The starting design is a 115-residue nanobody with no reliably modelled position on its target, a DUF2283 domain-containing protein from the Parcubacteria group. All structures and changes in binding here are computed, not measured.

Target: MKRKFLKISYEPEADVLRIEMRRGKLYDTIELGNFIIHLDKNLKPLYMEILKAKDFLLKTNQSVLRQIKEPVAVL

Starting nanobody: QVQLQESGGGLVQAGGSLRLSCAVSGIIASSVDIYWYRQAPGKQRELVAIILVSGDAIYADSAKGRFTISRDNTKNTVYLQMDNLKPEDTAVYYCNAYYGFRSYWGQGTQVTVSS

The predicted pose of the binder on its target:
């Protein structure tokens, strides 16, 4: 049994964040907005590509960091 | 070993068309997603289109309705057909693939659209 592992890389020239979750043979691909998710024949994720990742990550990180510094009642 | 090589750029009048080619060697072009990017002087490189392993295509808003990405598996080549070109399409166009935890880029091909 192969150990599941996360490999995360950001490519600045492409502005793509890549997340490899498992090795395997690609069967299908789902595209949801800026997210591309590659699936095996059992519909389990193999790897994901996030397009235009710099803007997404900056906005998400700023929101999370603000909440860590000044916690809110509900997230 | 993995190599991408663009061709088909040139000078064209506004409203004209060009077809760019991305010749792929060292991997099977249908086994990876192939991206087209462009970079105008003084600007950041921006995505234009993607052809997925599935054969489905994704287009940036600036390309929708004018550009078509396709793949010819017998020639191991990806194409970008660009129609109704505008001066703002002037840029160096690059094809790109990610394989074996490495990103591969071609040398780029210049597209110049004159008004």
């Amino acid at each position: 049994m192969k150990r599941k592992f996360l490999k995360i890389s950001y490519e600045p020239e492409a502005d793509v964040l890549r997340i490899e979750m498992r090795r395997g043979k690609l069967y299908d691909t789902i595209e949801l907005g800026n997210f591309i998710i590659h699936l095996d024949k059992n519909l389990k994720p193999l790897y994901m590509e996030i397009l235009k990742a710099k803007d997404f990550l900056l906005k998400t990180n700023q929101s999370v960091l603000r909440q860590i510094k000044e916690p809110v009642a509900v997230l | 070993q993995v190599q991408l090589q663009e061709s088909g750029g040139g000078l064209v009048q506004a409203g004209g068309s060009l077809r760019l080619s991305c010749a792929v060697s060292g991997i099977i072009a249908s086994s990876v997603d192939i991206y087209w990017y462009r970079q105008a002087p003084g600007k950041q490189r921006e995505l234009v289109a993607i052809i997925l392993v599935s054969g489905d295509a994704i287009y940036a808003d600036s390309a929708k309705g004018r550009f078509t990405i396709s793949r010819d598996n017998t020639k191991n080549t990806v194409y970008l057909q660009m129609d109704n070109l505008k001066p703002e399409d002037t840029a160096v166009y690059y094809c790109n693939a990610y394989y074996g935890f490495r990103s591969y880029w071609g040398q780029g091909t210049q597209v110049t659209v004159s008004s």

Numbering runs sequentially along each chain rather than by an antibody scheme. Each step modifies the parent sequence, meaning the best design so far.

Step 1 is D33R/I58V, in CDR1 and CDR2, where neither original residue has assignable contacts. Bottom line: poorer predicted binding. The nanobody still has no dependable placement, so no contacts explain the loss, and the parent sequence stands.

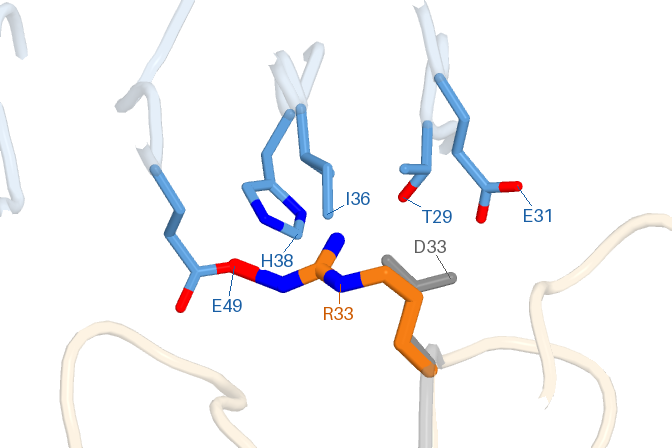
D33R near target Thr29, His38 and Glu49, with the old binder overlaid on the new pose (old side chain gray, new orange, target residues blue). These views use one predicted model apiece and draw its polar contacts as dashes; the discussion ignores those that don't recur across predictions.

Step 2, D33A/L52N, alters the same loops of the unplaced nanobody. Predicted binding is greatly enhanced, and this becomes the parent sequence. Ala33 grazes target Leu26, Thr29 and His38, while Asn52 hydrogen-bonds to target Asp28. A small, neutral residue may fit position 33 better than Asp or Arg, though neither substitution is tested alone.

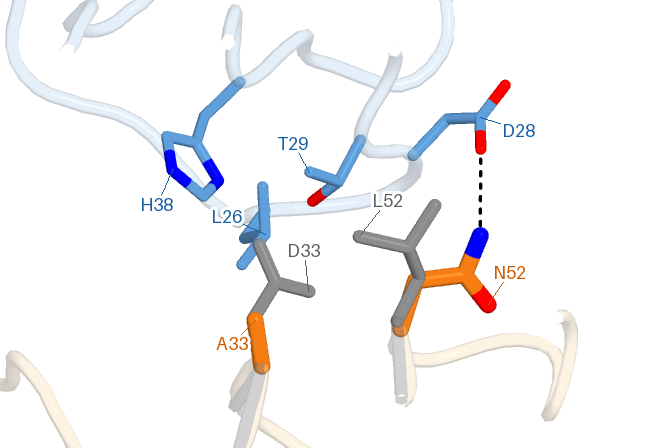
D33A/L52N near target Leu26, Asp28, Thr29 and His38, with the old binder overlaid on the new pose.

Step 3 is I58V/Y98N/F101G. Ile58 lies along target Thr29, Ile30 and Glu31. In CDR3, Tyr98 rests on target Arg18, Glu20 and Tyr47, and Phe101 on Glu20 and Arg23. The combination is predicted to be very unfavorable and is dropped. No clear docking remains, plausibly because two rings and a methyl group disappear from the interface.

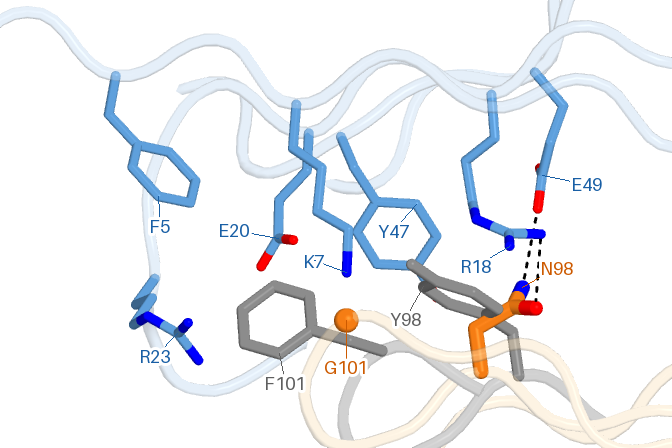
Y98N/F101G beside target Arg18, Glu20, Arg23 and Tyr47.

Step 4, S54N/Y98F/F101H, changes those same rings and Ser54, which brushes target Tyr27. Bottom line: improved predicted binding, and all three carry forward. Asn54 hydrogen-bonds to target Asp28, and His101 to Glu20 and Arg23. Phe98 keeps the packing without tyrosine's hydrogen bond to Glu20, suggesting that the ring matters more than the hydroxyl.

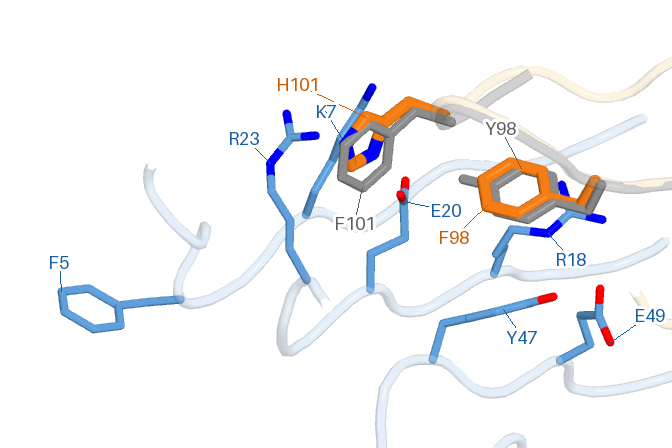
Y98F/F101H beside target Arg18, Glu20, Arg23 and Tyr47.

Step 5 is V53T/N54D/S103R. Val53 sits against target Leu26 and Tyr27, while Asn54 and Ser103 hydrogen-bond to target Asp28 and Glu11, respectively. Modelled binding is sharply diminished, so the parent sequence stays. The placement becomes uncertain; repulsion between Asp54 and target Asp28 is one possible cause.

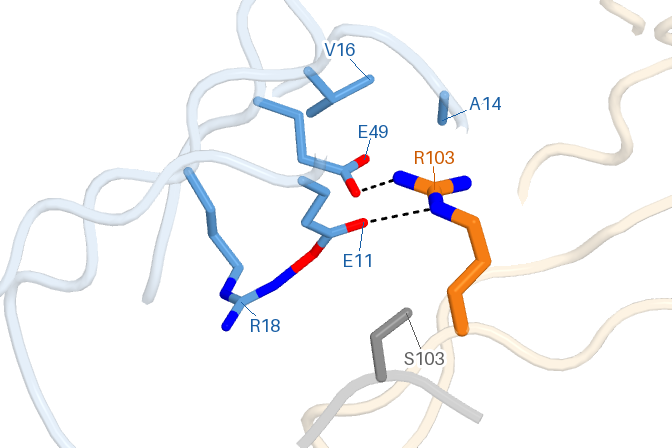
S103R near target Glu11, Arg18 and Glu49.

Step 6 is Y35F/F98I. Tyr35, in CDR1, hydrogen-bonds to target His38 and Glu49, and Phe98 covers target Arg18, Glu20 and Tyr47. The pair is computed to be strongly unfavorable and is discarded. No convincing complex forms, perhaps from losing the hydroxyl at 35, the flat ring at 98, or both.

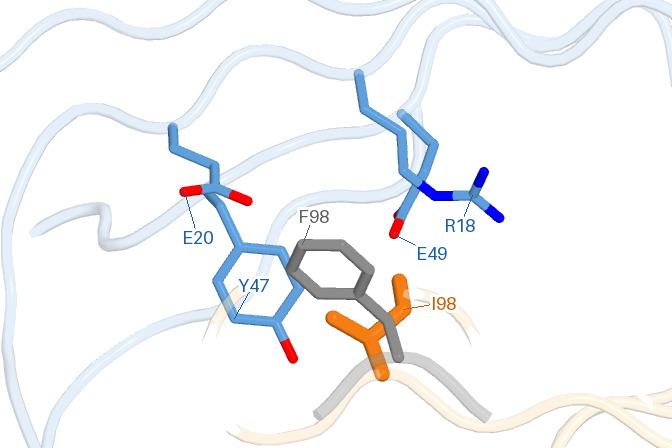
F98I beside target Arg18, Glu20 and Tyr47.

Step 7 is A29F/N52V/D56N. Asn52 hydrogen-bonds to target Asp28, while Ala29 and Asp56 have no consistent partners. Bottom line: better predicted binding, and a new parent sequence. Val52 nestles against target Leu26, Asp28 and Thr29. Asn56 hydrogen-bonds to Asp28 and the Thr29 backbone, and Phe29 makes no lasting contact. Nanobody Tyr35 and Asn54 gain hydrogen bonds to target Tyr47 and the Tyr27 backbone, respectively. Removing a negative charge near Asp28 may help CDR2 settle along this strand.

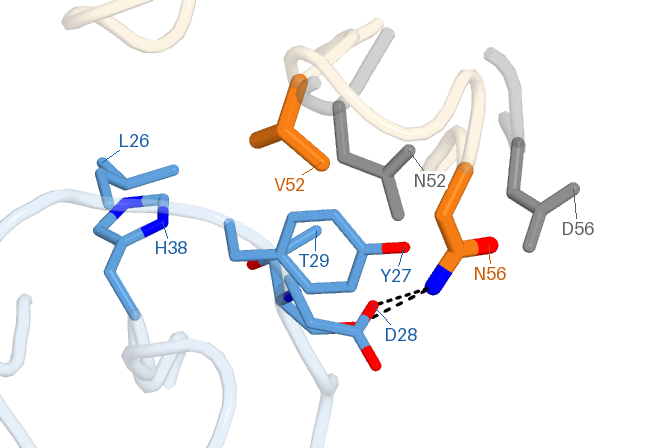
N52V/D56N along target Leu26, Tyr27, Asp28 and Thr29.

Step 8 is N54Y/Y59H. Asn54 hydrogen-bonds to target Asp28 and the Tyr27 backbone; Tyr59 only skims target Glu31. Predicted binding is diminished, and neither is kept. His59 remains peripheral, while Tyr54 leans on Tyr27 but loses both hydrogen bonds, the likelier cost.

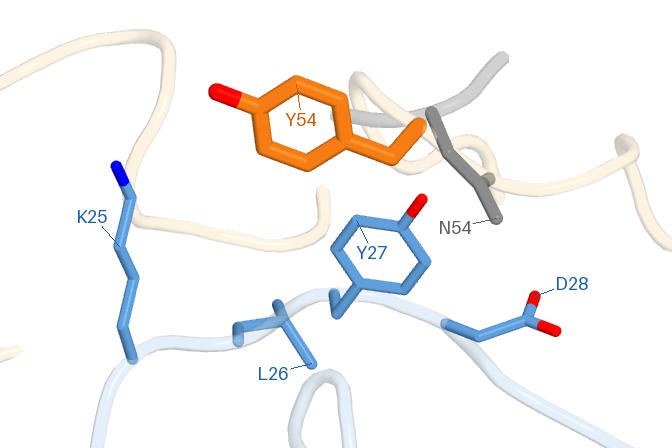
N54Y beside target Tyr27 and Asp28.

Step 9, V52L/N56S/Y59Q, changes peripheral Tyr59 along with Val52 and Asn56, which both engage target Asp28 and Thr29. It is modelled as highly unfavorable and is dropped. Leu52 loses target Leu26, Ser56 finds no steady partner, and Gln59 stays marginal. Nanobody Val53 and Asn54 also release target Tyr27, suggesting that CDR2 loosens as a unit.

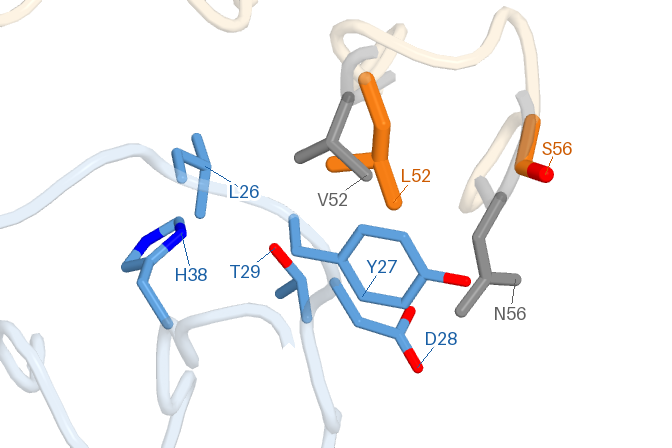
V52L/N56S near target Leu26, Asp28 and Thr29.

Step 10 is V32Y/Y35W/S103A. Val32 grazes target Leu26, Tyr35 hydrogen-bonds to target His38, Tyr47 and Glu49, and Ser103 to Glu11. Bottom line: much poorer predicted binding, leaving the parent sequence unchanged. There is no trustworthy pose; extra CDR1 bulk and two missing hydroxyls could each contribute.

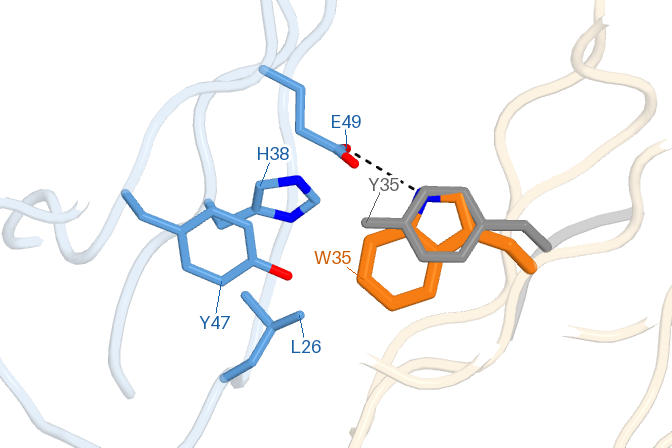
Y35W near target His38, Tyr47 and Glu49.

Step 11, N56S/I58T/F98L, replaces Asn56 and Ile58 along the target's Asp28 to Glu31 strand, plus Phe98 over Arg18, Glu20 and Tyr47. Computed binding falls steeply, and nothing carries forward. The nanobody has no definite placement, possibly because CDR2 and CDR3 lose grip together.

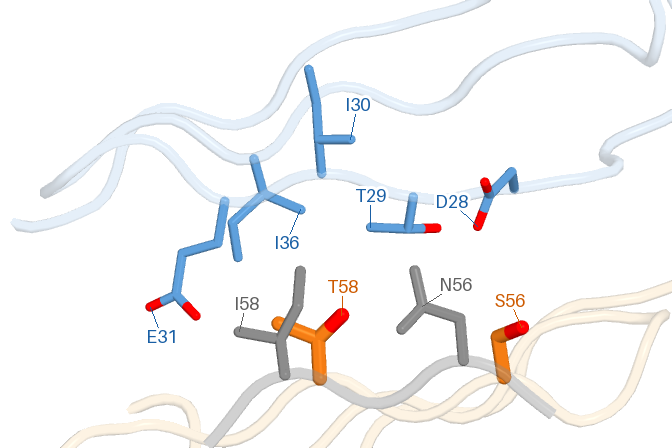
N56S/I58T near target Asp28, Thr29, Glu31 and Ile36.

Step 12 is H101F/S103N. His101 touches target Phe5 and hydrogen-bonds to Glu20; Ser103 bonds to target Glu11. The pair is predicted to be unfavorable and is not kept. Phe101 spreads over target Lys7, Ile8, Ser9 and Glu20, and Asn103 bonds to Glu11 and Arg18. These gains may not repay the lost hydrogen bonds from nanobody His101 to Glu20 and nanobody Trp105 to Glu11.

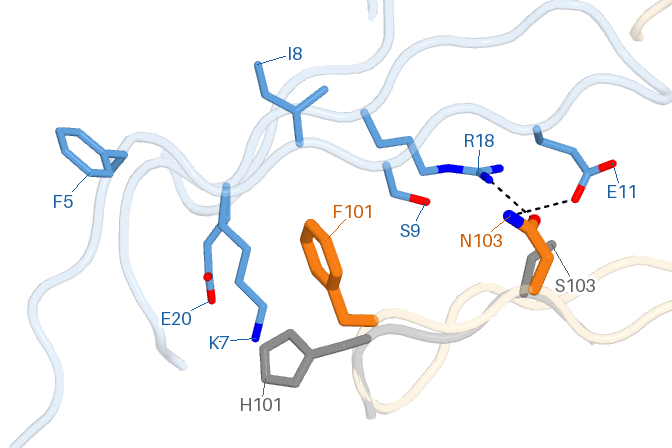
H101F/S103N near target Lys7, Glu11, Arg18 and Glu20.

Step 13, Y35W/Y59Q/F98Y, involves Tyr35's bonds to target His38, Tyr47 and Glu49, Tyr59's light touch on Glu31, and Phe98's packing around Glu20. Bottom line: far weaker predicted binding, so the parent sequence holds. Tyr98 regains its Glu20 hydrogen bond and Gln59 changes little. Trp35 merely rests on Glu49, making the lost polar network the main suspect.

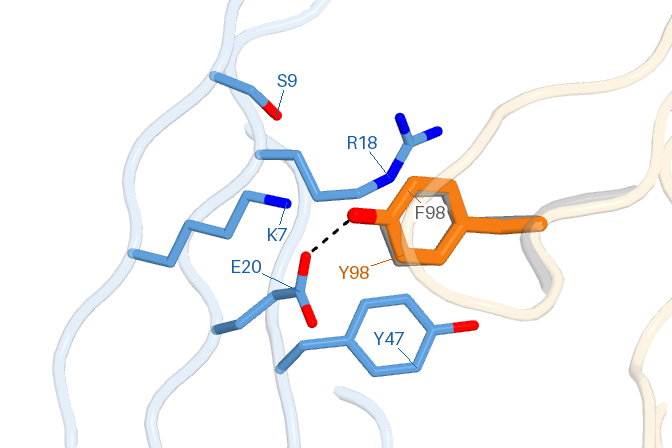
F98Y beside target Arg18, Glu20 and Tyr47.

Step 14 is I50M/N54L/H101Q. Ile50 contacts target Ile36, Asn54 holds Tyr27 and Asp28, and His101 meets Phe5 and Glu20. Expected binding is greatly diminished, and the set is dropped. Met50 adds target Thr29, Gln101 hydrogen-bonds to Arg23 instead of Glu20, and Leu54 keeps its neighbors without bonding to them. Packing apparently cannot replace the original polar contacts.

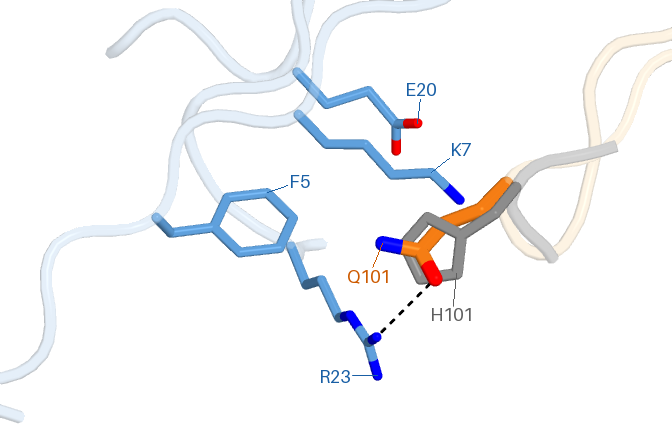
H101Q near target Phe5, Glu20 and Arg23.

Step 15 is S31R/V52I/F98E. Ser31 skims target Leu26, Val52 lies against Leu26, Asp28 and Thr29, and Phe98 covers Arg18, Glu20 and Tyr47. This is predicted to be very unfavorable and is discarded. Docking becomes unreliable, perhaps because Glu98 replaces a ring with an acid beside target Glu20.

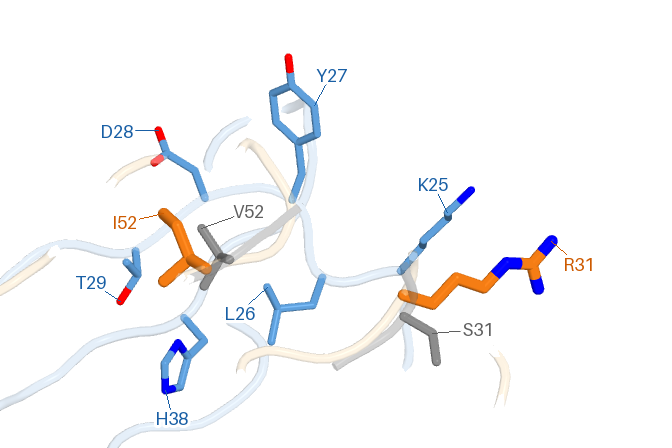
S31R/V52I near target Leu26, Asp28 and Thr29, with the variant overlaid on the earlier design's pose.

Step 16, S30P/F98S/S103R, changes that same ring, Ser30 at the edge of target Leu26, and Ser103 on target Glu11. Bottom line: much poorer modelled binding, and no change of parent sequence. Pro30 has no stable contact, Ser98 hydrogen-bonds to target Tyr47, and Arg103 forms salt bridges with target Glu11 and Glu49. Even these seem unable to offset the lost aromatic packing.

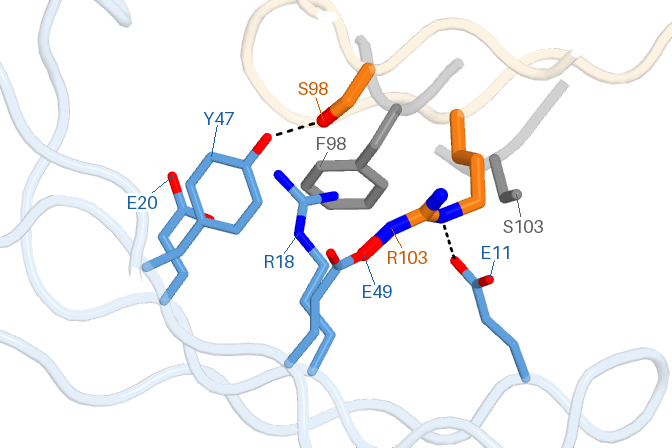
F98S/S103R near target Glu11, Tyr47 and Glu49.

Step 17 is Y35F/N54A/H101W, replacing residues that hydrogen-bond around target Glu49, Asp28 and Glu20, respectively. Predicted binding is heavily diminished, and the set is rejected. Phe35 still touches target His38 and Glu49, Ala54 touches Tyr27, and Trp101 covers Lys7, Arg18, Glu20 and Tyr47. None makes a hydrogen bond, which probably explains the drop.

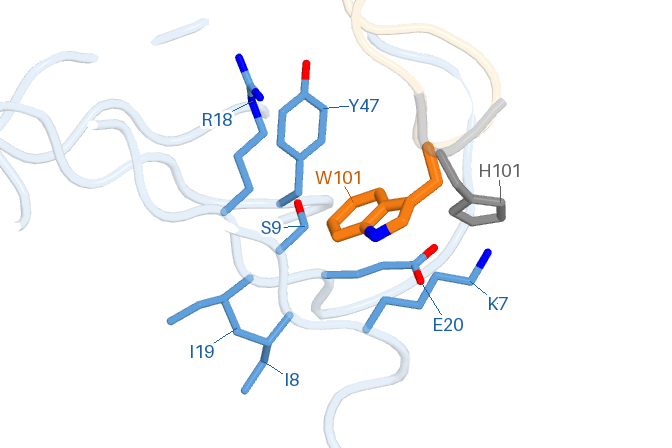
H101W near target Lys7, Arg18, Glu20 and Tyr47.

The best design comes from step 7. It carries A29F/D33A/L52V/S54N/D56N/Y98F/F101H, has a confidently modelled interface, and is predicted to bind far better than the start.

Final nanobody: QVQLQESGGGLVQAGGSLRLSCAVSGIIFSSVAIYWYRQAPGKQRELVAIIVVNGNAIYADSAKGRFTISRDNTKNTVYLQMDNLKPEDTAVYYCNAFYGHRSYWGQGTQVTVSS

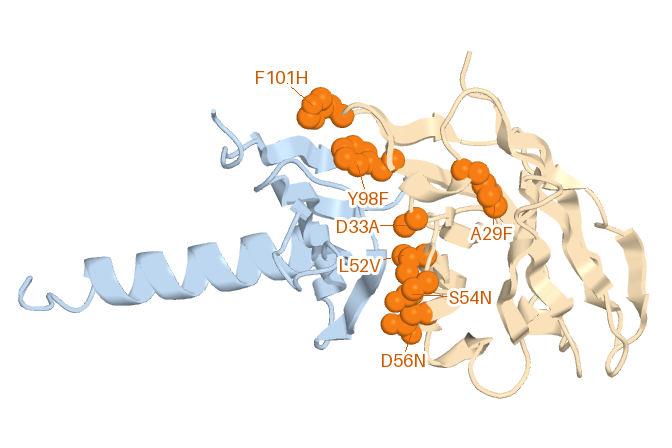
The final complex, with the target pale blue, the nanobody pale orange and side chains that differ from the start as orange spheres.

For this target, the predictions favor a CDR2 fitted along target Leu26 to Glu31, with Val52, Val53 and Ile58 for packing and neutral amides at 54 and 56 for hydrogen bonds. In CDR1 they favor a small Ala33 and Tyr35, which bonds to target His38, Tyr47 and Glu49. CDR3 does best with Phe98 over target Arg18, Glu20 and Tyr47, His101 bonding to Glu20, and Ser103 to Glu11. Framework Tyr37, Gln44, Arg45 and Trp105 hold target Glu11 to Ala14.

Because substitutions come in groups, individual preferences remain inferences. Still, the predictions argue against acids near target Asp28, larger side chains at nanobody position 52, losing the ring at 98, and trading the hydrogen bonds at 35, 54 or 101 for hydrophobic bulk.